Student: The target is a carrier domain-containing protein from Streptomyces, and the binder is a nanobody.

Target sequence: MNETEAAIRSIVVNDLFCEIPESEIGVDDGLRDVLALDSLGFLELRVACEQKFGVEISEADFTPEHFASIRSVAELIHRLRRSRLETA

Starting design: DVQLVESGGGLVQPGGSLRLSCAASGFTLSDYIMSWFRQAPGKEREFIGAISWSRDKTYYAVSEKGRFTISRDNSKNTLYLQMNSLRPEDTAVYYCAAIPLSSDDDNPFDFRYWGQGTLVTVSS

Computed backbone of the complex, before any changes:
């Protein structure tokens, strides 16, 4: 688990009120299916990730595929951060 | 049935302020997640923020933080977007949108109900 994944897991537990103990959450667990995020939870996660990682998540980035798991969100974050560096 | 009607758009000078309204009919705002979006011509639609009565919380996109405020008036079943320190790049059609809190069609990636939009032009 990398630092980005650990930070997203912390957001899911501490900010989104996931009922699963943090130590039991896998980075490949489904955010909807296993971690039980509802629509509000996904919107909160979008905003929390923007704030935490200093990225902008566009409508094209906010997809079920990108938000399937902690790992997929972390991969999106890494791509967005690289994109910003290339166009800065 | 569910309808969302935005109003309050118009021409405003840079640095000015404007309050948009979204009047809802056919449902009670508190049963839905409500959001504001905008779209400039030729650009992709942009998320501004969302509000949930169930969490008594409002969520804003990073790019809009600090200038825009989402609020509501439950007695009028109306959502508001207060926009301050407006810039020419804020020129867009502004939309309100809704998804039910507890429906099978609960899809945060594609809001089910949309208003027709209200144009905001920021120009000197």
């Amino acid at each position: 688990m990398n630092e980005t994944e650990a930070a997203i897991r912390s957001i899911v537990v501490n900010d989104l009120f996931c009922e699963i103990p943090e130590s039991e959450i896998g980075v490949d667990d489904g955010l909807r299916d296993v971690l039980a995020l509802d629509s509000l939870g996904f919107l909160e996660l979008r905003v929390a990730c923007e704030q935490k990682f200093g990225v902008e998540i566009s409508e094209a980035d906010f997809t079920p595929e990108h938000f399937a798991s902690i790992r997929s969100v972390a991969e999106l974050i890494h791509r967005l951060r690289r994109s910003r560096l290339e166009t800065a | 049935d569910v309808q969302l009607v935005e109003s309050g758009g118009g021409l405003v000078q840079p640095g000015g302020s404007l309050r948009l309204s979204c009047a809802a009919s056919g449902f009670t705002l508190s049963d839905y997640i409500m959001s504001w979006f905008r779209q400039a011509p030729g650009k992709e639609r942009e998320f501004i923020g969302a509000i949930s009565w169930s969490r008594d919380k409002t969520y804003y996109a990073v790019s809009e933080k600090g200038r825009f405020t989402i609020s509501r008036d439950n007695s009028k079943n109306t959502l508001y977007l207060q926009m301050n320190s407006l810039r020419p790049e804020d020129t867009a059609v502004y939309y309100c949108a809704a998804i039910p809190l507890s429906s099978d069609d609960d899809n945060p990636f594609d809001f089910r109900y949309w208003g027709q939009g209200t144009l905001v032009t920021v120009s000197s």

How does this design sit on the target?

Tutor: All structures and outcomes here come from computation rather than measurement. Numbering runs sequentially along each chain, not by an antibody scheme.

The binder lies mostly against helices. Its I33 in CDR1 and S52, R55 and Y59 in CDR2 gather around target L40. In CDR3, D106 hydrogen-bonds to target S39, while P108, F109 and F111 cover a largely nonpolar patch including target F42, L43 and F62. Framework residues F37, F47 and V62 meet target E59, R46 and E50, respectively. This design is the first baseline, and edits always name binder residues.

Student: Trial 1 makes I99M and D110G in CDR3. I99 only grazes target S39, and D110 has no lasting contact. Judge the variant: does predicted binding drop?

Tutor: No, it holds steady. M99 rests against target S39, and binder F47 replaces P108 on target L43. These small changes seem to balance, and a tie leaves the baseline unchanged.

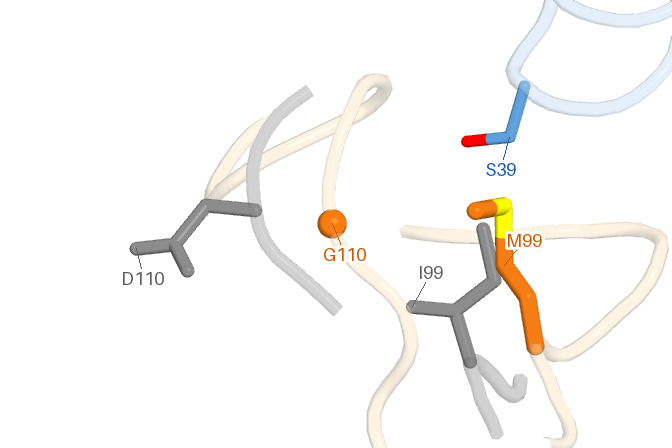
I99M and D110G with target S39, showing old side chains in gray, new ones in orange and the target in blue. Throughout, dashed lines are the polar contacts of just the one model drawn; only those that persist from model to model count as bonds in the text.

Student: Trial 2 makes Y59W and F109Y. Y59 touches target L40, E44 and V47, hydrogen-bonding to E44; F109 touches target F42, F62, T63, P64 and F67. Claim: this is a better predicted binder. Agree or disagree?

Tutor: Disagree; it is predicted to bind far worse, with no reliable pose. A bulkier ring at 59 or a hydroxyl in nonpolar surroundings at 109 could be responsible.

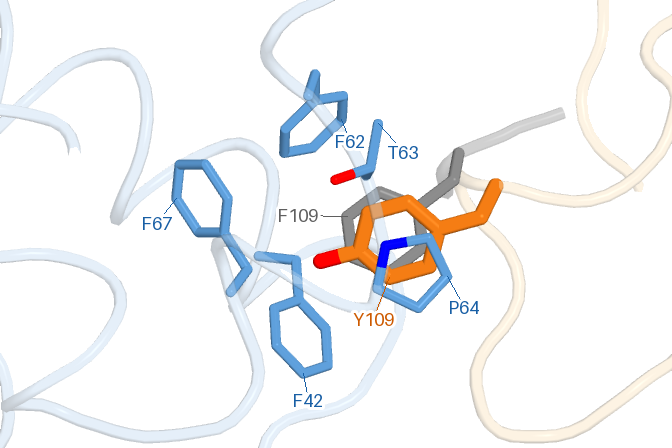
F109Y among target F42, F62, T63, P64 and F67.

Student: Trial 3 makes R55S and N107G. R55 lies against target L40, and N107 in CDR3 brushes target S39. Is predicted affinity enhanced?

Tutor: No, comparable. Binder positions 55 and 52 lose target L40, while I33 gains target L43 and D105 gains a backbone hydrogen bond with target R32. Neither original side chain seems essential.

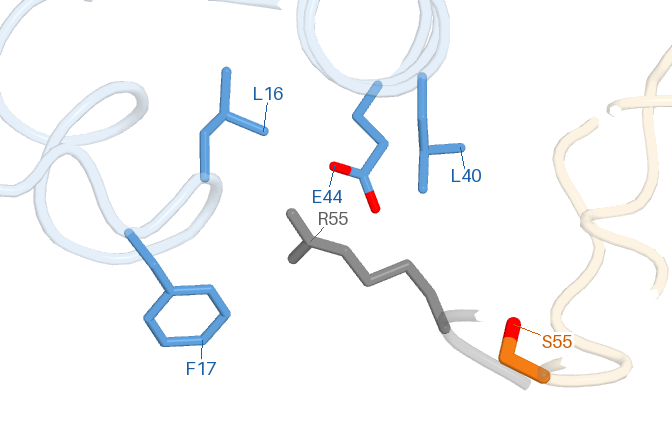
R55S with target L16, F17, L40 and E44.

Student: Trial 4 makes Y59S and P108K, replacing the ring on target L40, E44 and V47 and the proline on target S39, F42, L43 and F62. Does modelled binding drop?

Tutor: Yes, sharply, and no pose can be trusted. Losing the ring's surface and bringing charge to a greasy patch are both plausible costs, but this pair cannot separate them.

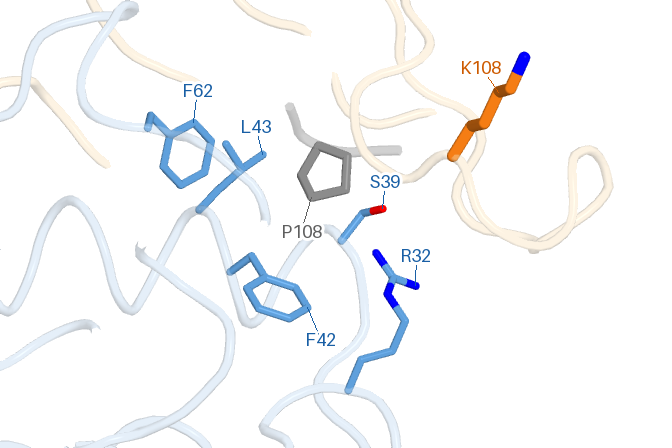
P108K laid onto the earlier design's pose, with target R32, S39, F42, L43 and F62.

Student: Trial 5 makes Y59K and F109L, changing the rings beside target L40 and target F42, respectively. Would you agree that predicted binding beats the baseline?

Tutor: I disagree; it is predicted to be worse. The placement is too uncertain to read contacts, though losing two aromatic rings probably costs packing.

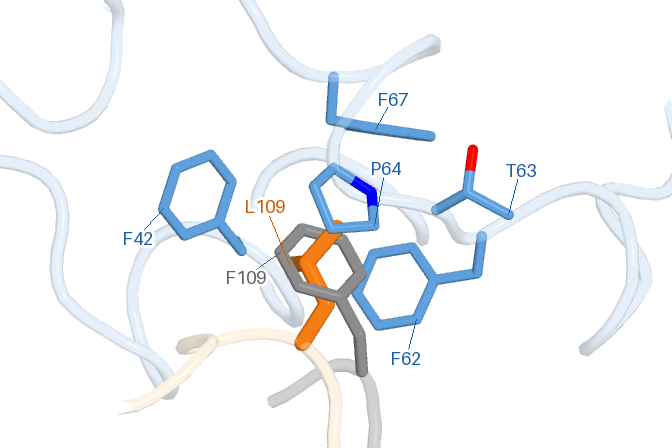
F109L beside target F42, F62, T63, P64 and F67.

Student: Trial 6 makes S103H, at a CDR3 serine with no stable target contact. Does it enhance computed affinity?

Tutor: No, it is comparable. Binder I33 picks up target L43, but the histidine finds no steady partner, which may be why little changes.

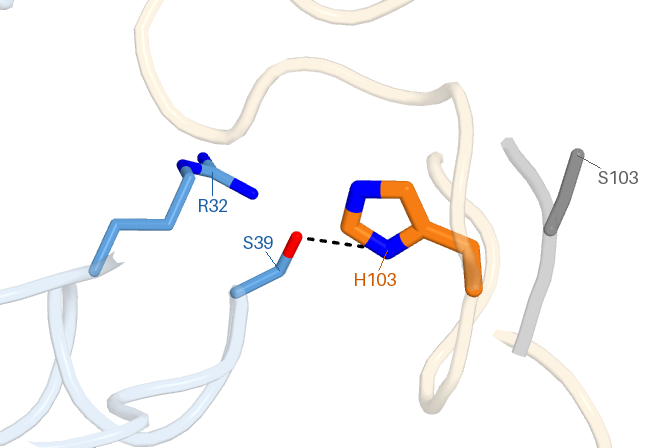
S103H with target R32 and S39.

Student: Trial 7 makes I33V, shortening a side chain on target S39 and L40. Does predicted binding fall?

Tutor: No, it holds. V33 touches target L40 and L43, binder P108 leaves that L43, and binder R55 forms a salt bridge with target E44. A smaller branched hydrophobe apparently serves equally well.

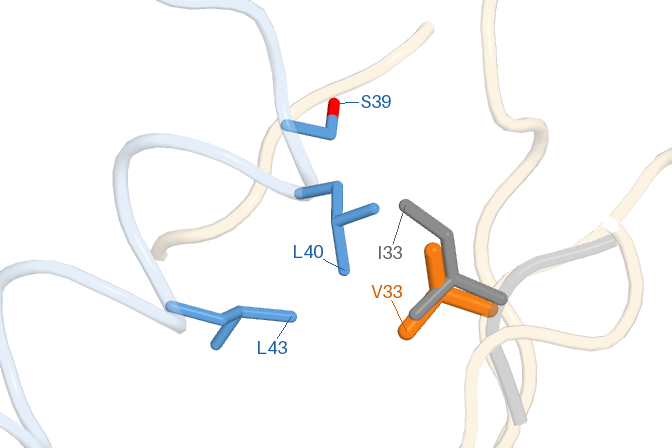
I33V beside target S39, L40 and L43.

Student: Trial 8 makes P108T, at the proline touching target S39, F42, L43 and F62. Claim: predicted binding improves. Agree or disagree?

Tutor: Disagree; it's about equal. T108 keeps only target F42, while binder F47 covers target L43. The proline's broad contact seems replaceable, perhaps because the framework compensates.

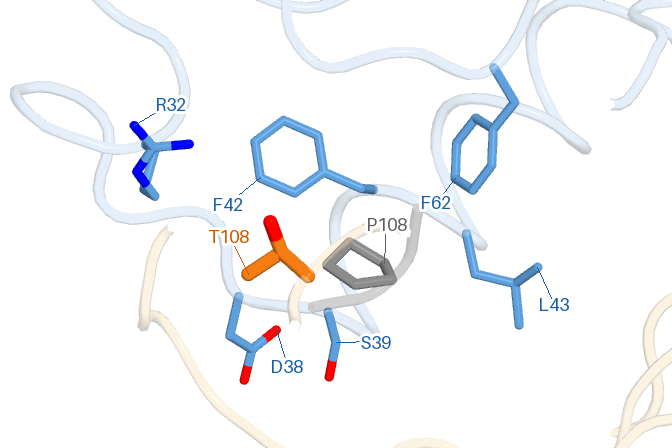
P108T with target R32, D38, S39, F42, L43 and F62.

Student: Trial 9 makes R55K, keeping the charge of the residue on target L40. Is expected affinity enhanced?

Tutor: No, comparable. K55 has no persistent contact, and binder D106 gains a salt bridge with target R32. Again, the arginine's packing looks dispensable.

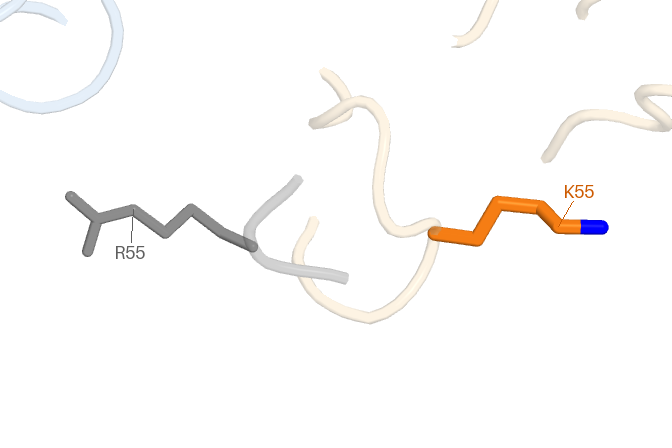
R55K with the old binder laid onto the new pose and no target residue close enough to draw.

Student: Trial 10 makes I33M, beside target S39 and L40, and Y59F, removing the hydroxyl near target E44. Does modelled binding drop?

Tutor: No, it stays level. M33 adds target L43. F59 loses the hydrogen bond but still lies on target L40, E44 and V47, and binder K57 pairs with that glutamate. The ring may matter more than its hydroxyl, although the new contacts could mask a loss.

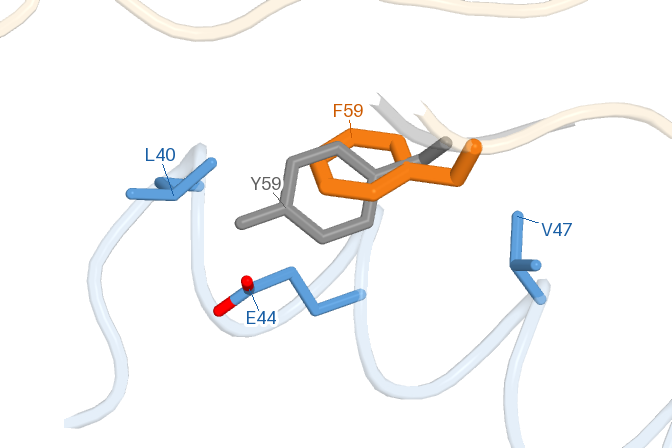
Y59F against target L40, E44 and V47.

Student: Trial 11 makes Y59K alone, replacing the ring on target L40, E44 and V47. Claim: this is a better predicted binder. Do you agree?

Tutor: No; it is predicted to bind worse. K59 keeps target L40 and forms a salt bridge with target E44, but loses target V47. The pose shifts, and despite some new contacts, binder F37, F47 and S52 lose target E59, R46 and L40, respectively. A charge pair apparently cannot replace the broad ring in seating the binder.

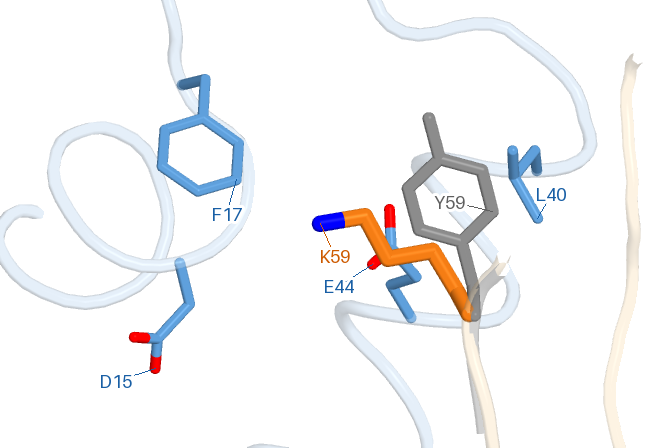
Y59K with the old binder laid onto the new pose, showing target D15, F17, L40 and E44.

Student: Trial 12 makes I33G and R55V. Both old residues touch target L40, and I33 also meets target S39. Is predicted affinity enhanced?

Tutor: No, greatly diminished, and no dependable pose emerges. Since position 55 tolerates serine and lysine, I suspect the gap left by glycine, though neither edit is tested alone.

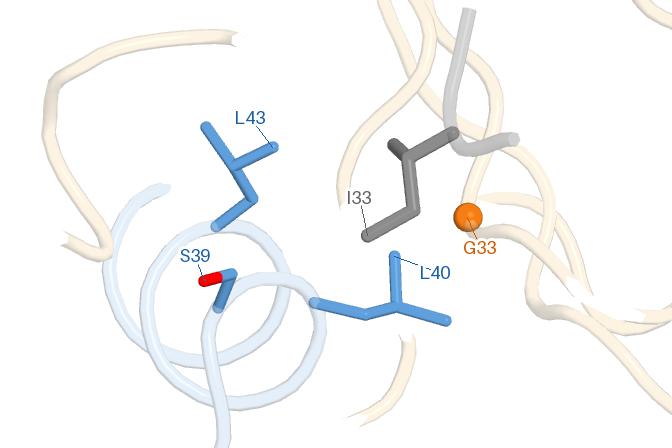
I33G beside target S39, L40 and L43.

Student: Trial 13 combines Y59W and F109L, at the rings on the target's L40 and F42 patches. Does computed binding drop?

Tutor: Yes, it drops. W59 keeps target L40 and the hydrogen bond to target E44 but misses target V47, and binder V62 loses its backbone hydrogen bond to target E50. L109 retains the phenylalanine's neighbors, perhaps fitting them less closely. Either edit could carry the cost.

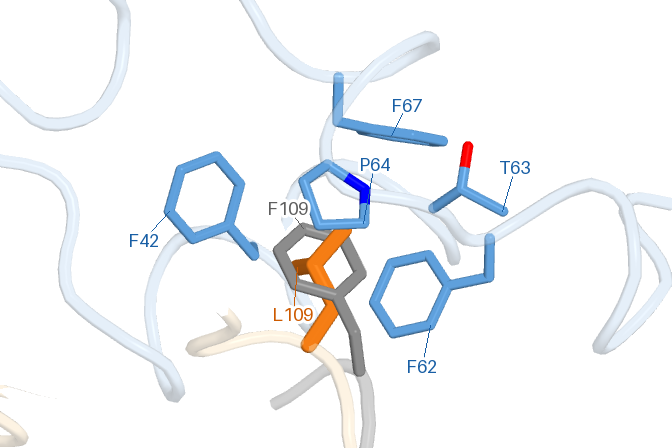
F109L among target F42, F62, T63, P64 and F67.

Student: Trial 14 makes D110K, reversing a CDR3 charge that has no steady target contact. Claim: predicted binding beats the baseline. Agree or disagree?

Tutor: Agree, it is predicted to bind better, and D110K enters the baseline. K110 has no steady contact either, so direct contact cannot explain the gain. Binder F47 and A50 gain target L43 and I99 settles on target S39, while S52 and P108 lose target L40 and L43, respectively. Lysine may suit this acidic target or reposition the loop. The tie with D110G, alongside I99M, suggests that removing the acid is not enough.

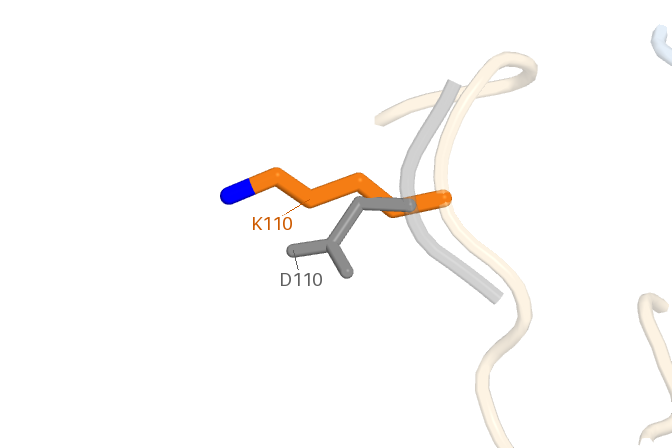
D110K, with no target residue near enough to draw.

Student: Trial 15 makes S54R, at a CDR2 serine without a regular target partner. Is predicted affinity enhanced over the new baseline?

Tutor: No, comparable, so it is not kept. R54 forms a salt bridge with target D38 and touches target L40. The cost of desolvating and ordering an arginine may cancel that benefit.

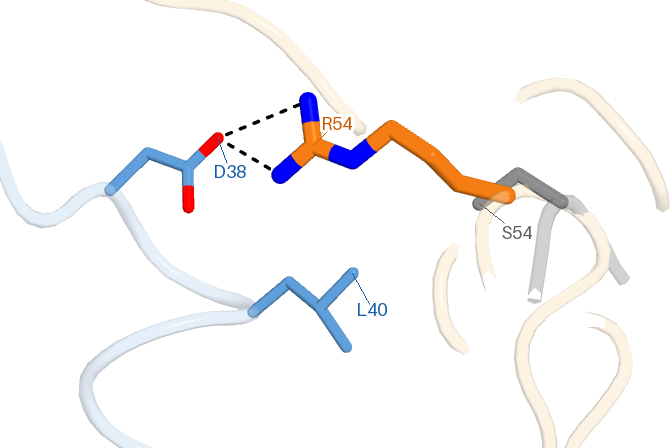
S54R with target D38 and L40.

Student: Trial 16 makes I33W and P108W. In this baseline, I33 touches target S39, L40 and L43, and P108 touches target R32, S39 and F42. Does predicted binding drop?

Tutor: Yes, steeply, leaving no credible pose. One or both tryptophans probably crowd the target helix.

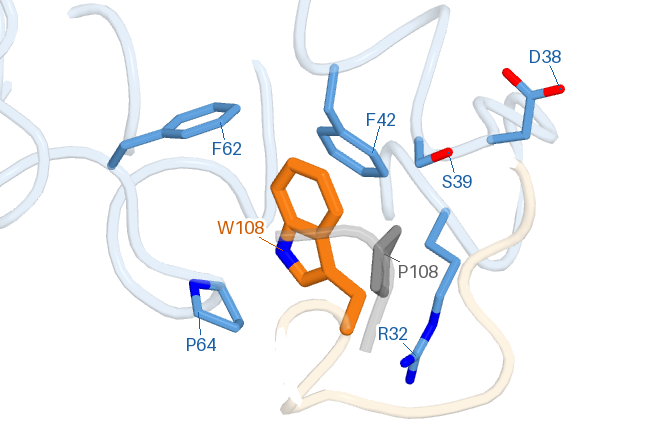
P108W with target R32, D38, S39, F42, F62 and P64.

Student: Trial 17 makes I99K and P108L. I99 rests on target S39, and P108 on target R32, S39 and F42. Claim: this is a better predicted binder. Your view?

Tutor: I agree; modelled binding improves, and both edits carry forward. K99 only skims target S39, while L108 lies against target R32, D38 and F42. Binder S102 gains hydrogen bonds to target S39, including one between backbones, and S52 regains target L40. Replacing the rigid proline may let CDR3 settle better, but the lysine could also contribute.

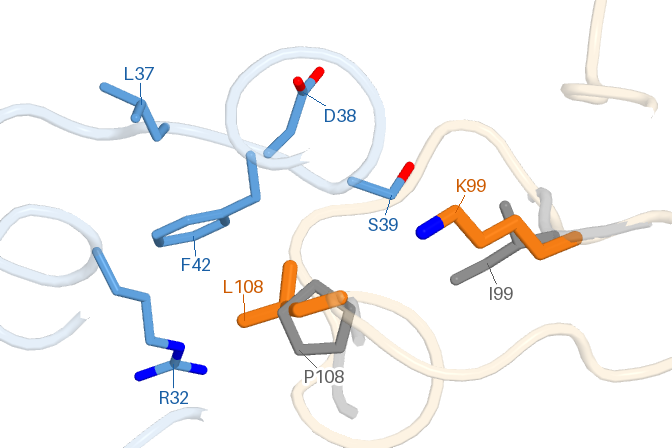
P108L and I99K with target R32, L37, D38, S39 and F42.

Student: Trial 18 makes F109L alone, at the ring touching target F42, F62, T63, P64 and F67. Is computed affinity enhanced?

Tutor: No, diminished, so F109 stays. L109 loses target P64, binder S102 loses its hydrogen bonds to target S39, and Y59 leaves target V47. New CDR3 contacts with target R32 and P64 do not compensate. The phenyl ring probably both fills this patch and steadies the loop.

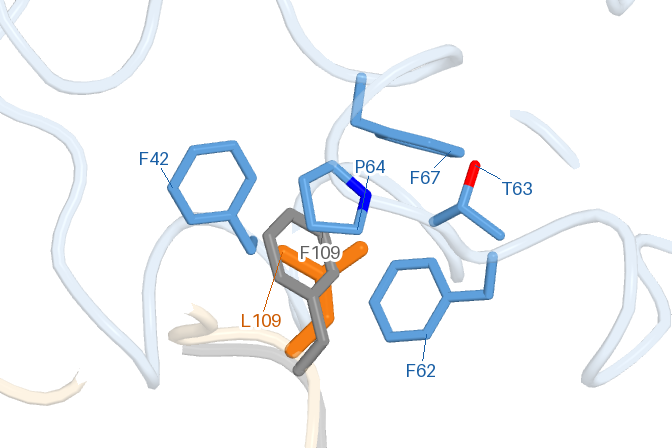
F109L with target F42, F62, T63, P64 and F67.

Student: Trial 19 makes S52V and S103H. S52 touches target L40, and S103 now grazes target R32 and D38. Does predicted binding drop?

Tutor: No, it climbs, and both edits are kept. V52 offers target L40 a nonpolar partner, while H103 lies against target D38 and hydrogen-bonds to the backbone of target A36. Binder I33 gains target L43, and R55 leaves target L40. S103H alone ties in trial 6, so either the altered loop now brings it within reach, or valine supplies the gain, or both contribute.

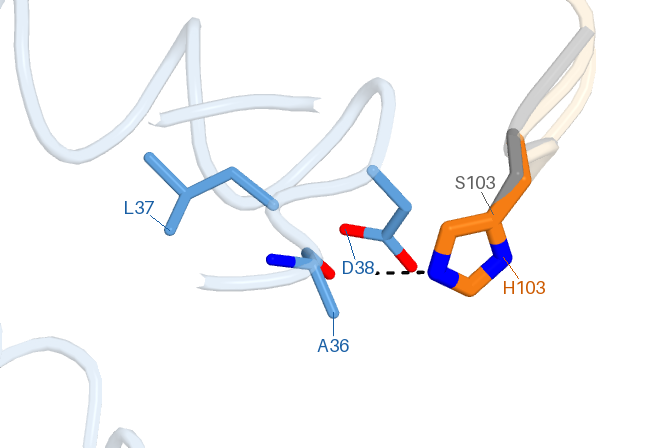
S103H beside target A36, L37 and D38.

Student: Which design is best overall?

Tutor: The one carrying S52V, I99K, S103H, P108L and D110K. It is predicted to bind far better than the start, with a confidently modelled interface.

Final design: DVQLVESGGGLVQPGGSLRLSCAASGFTLSDYIMSWFRQAPGKEREFIGAIVWSRDKTYYAVSEKGRFTISRDNSKNTLYLQMNSLRPEDTAVYYCAAKPLSHDDDNLFKFRYWGQGTLVTVSS

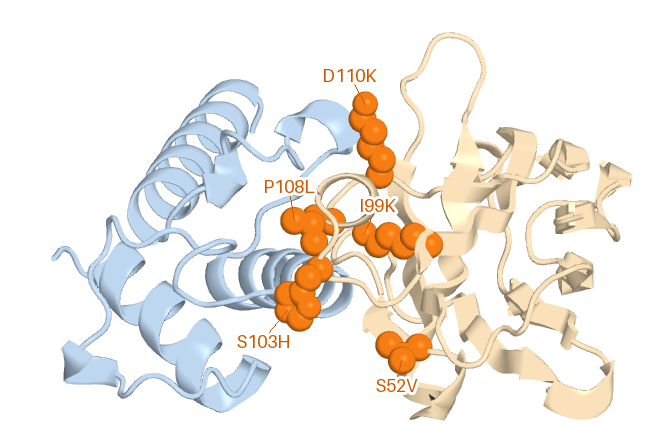
The whole final complex, with the target pale blue, the binder pale orange and side chains that differ from the start as orange spheres.

Student: What does this target want from a binder?

Tutor: The predictions favor two aromatic anchors: phenylalanine at binder 109 against target F42, F62, P64 and F67, and tyrosine, or perhaps phenylalanine, at binder 59 across target L40, E44 and V47. Around target L40 and L43, they favor a medium-sized hydrophobe at binder 33, supported by binder F47, A50 and V52.

In CDR3, they favor lysine at 110 and a loop that hydrogen-bonds to target S39 and A36. Binder L108 with K99, and H103 with V52, earn their support as pairs.

They argue against lysine at 59 and leucine at 109. Judging from paired edits only, they also discourage serine or tryptophan at 59, tyrosine at 109, glycine or tryptophan at 33, and lysine or tryptophan at 108. An added salt bridge does not by itself ensure better predicted binding, and is a poor trade for an aromatic anchor.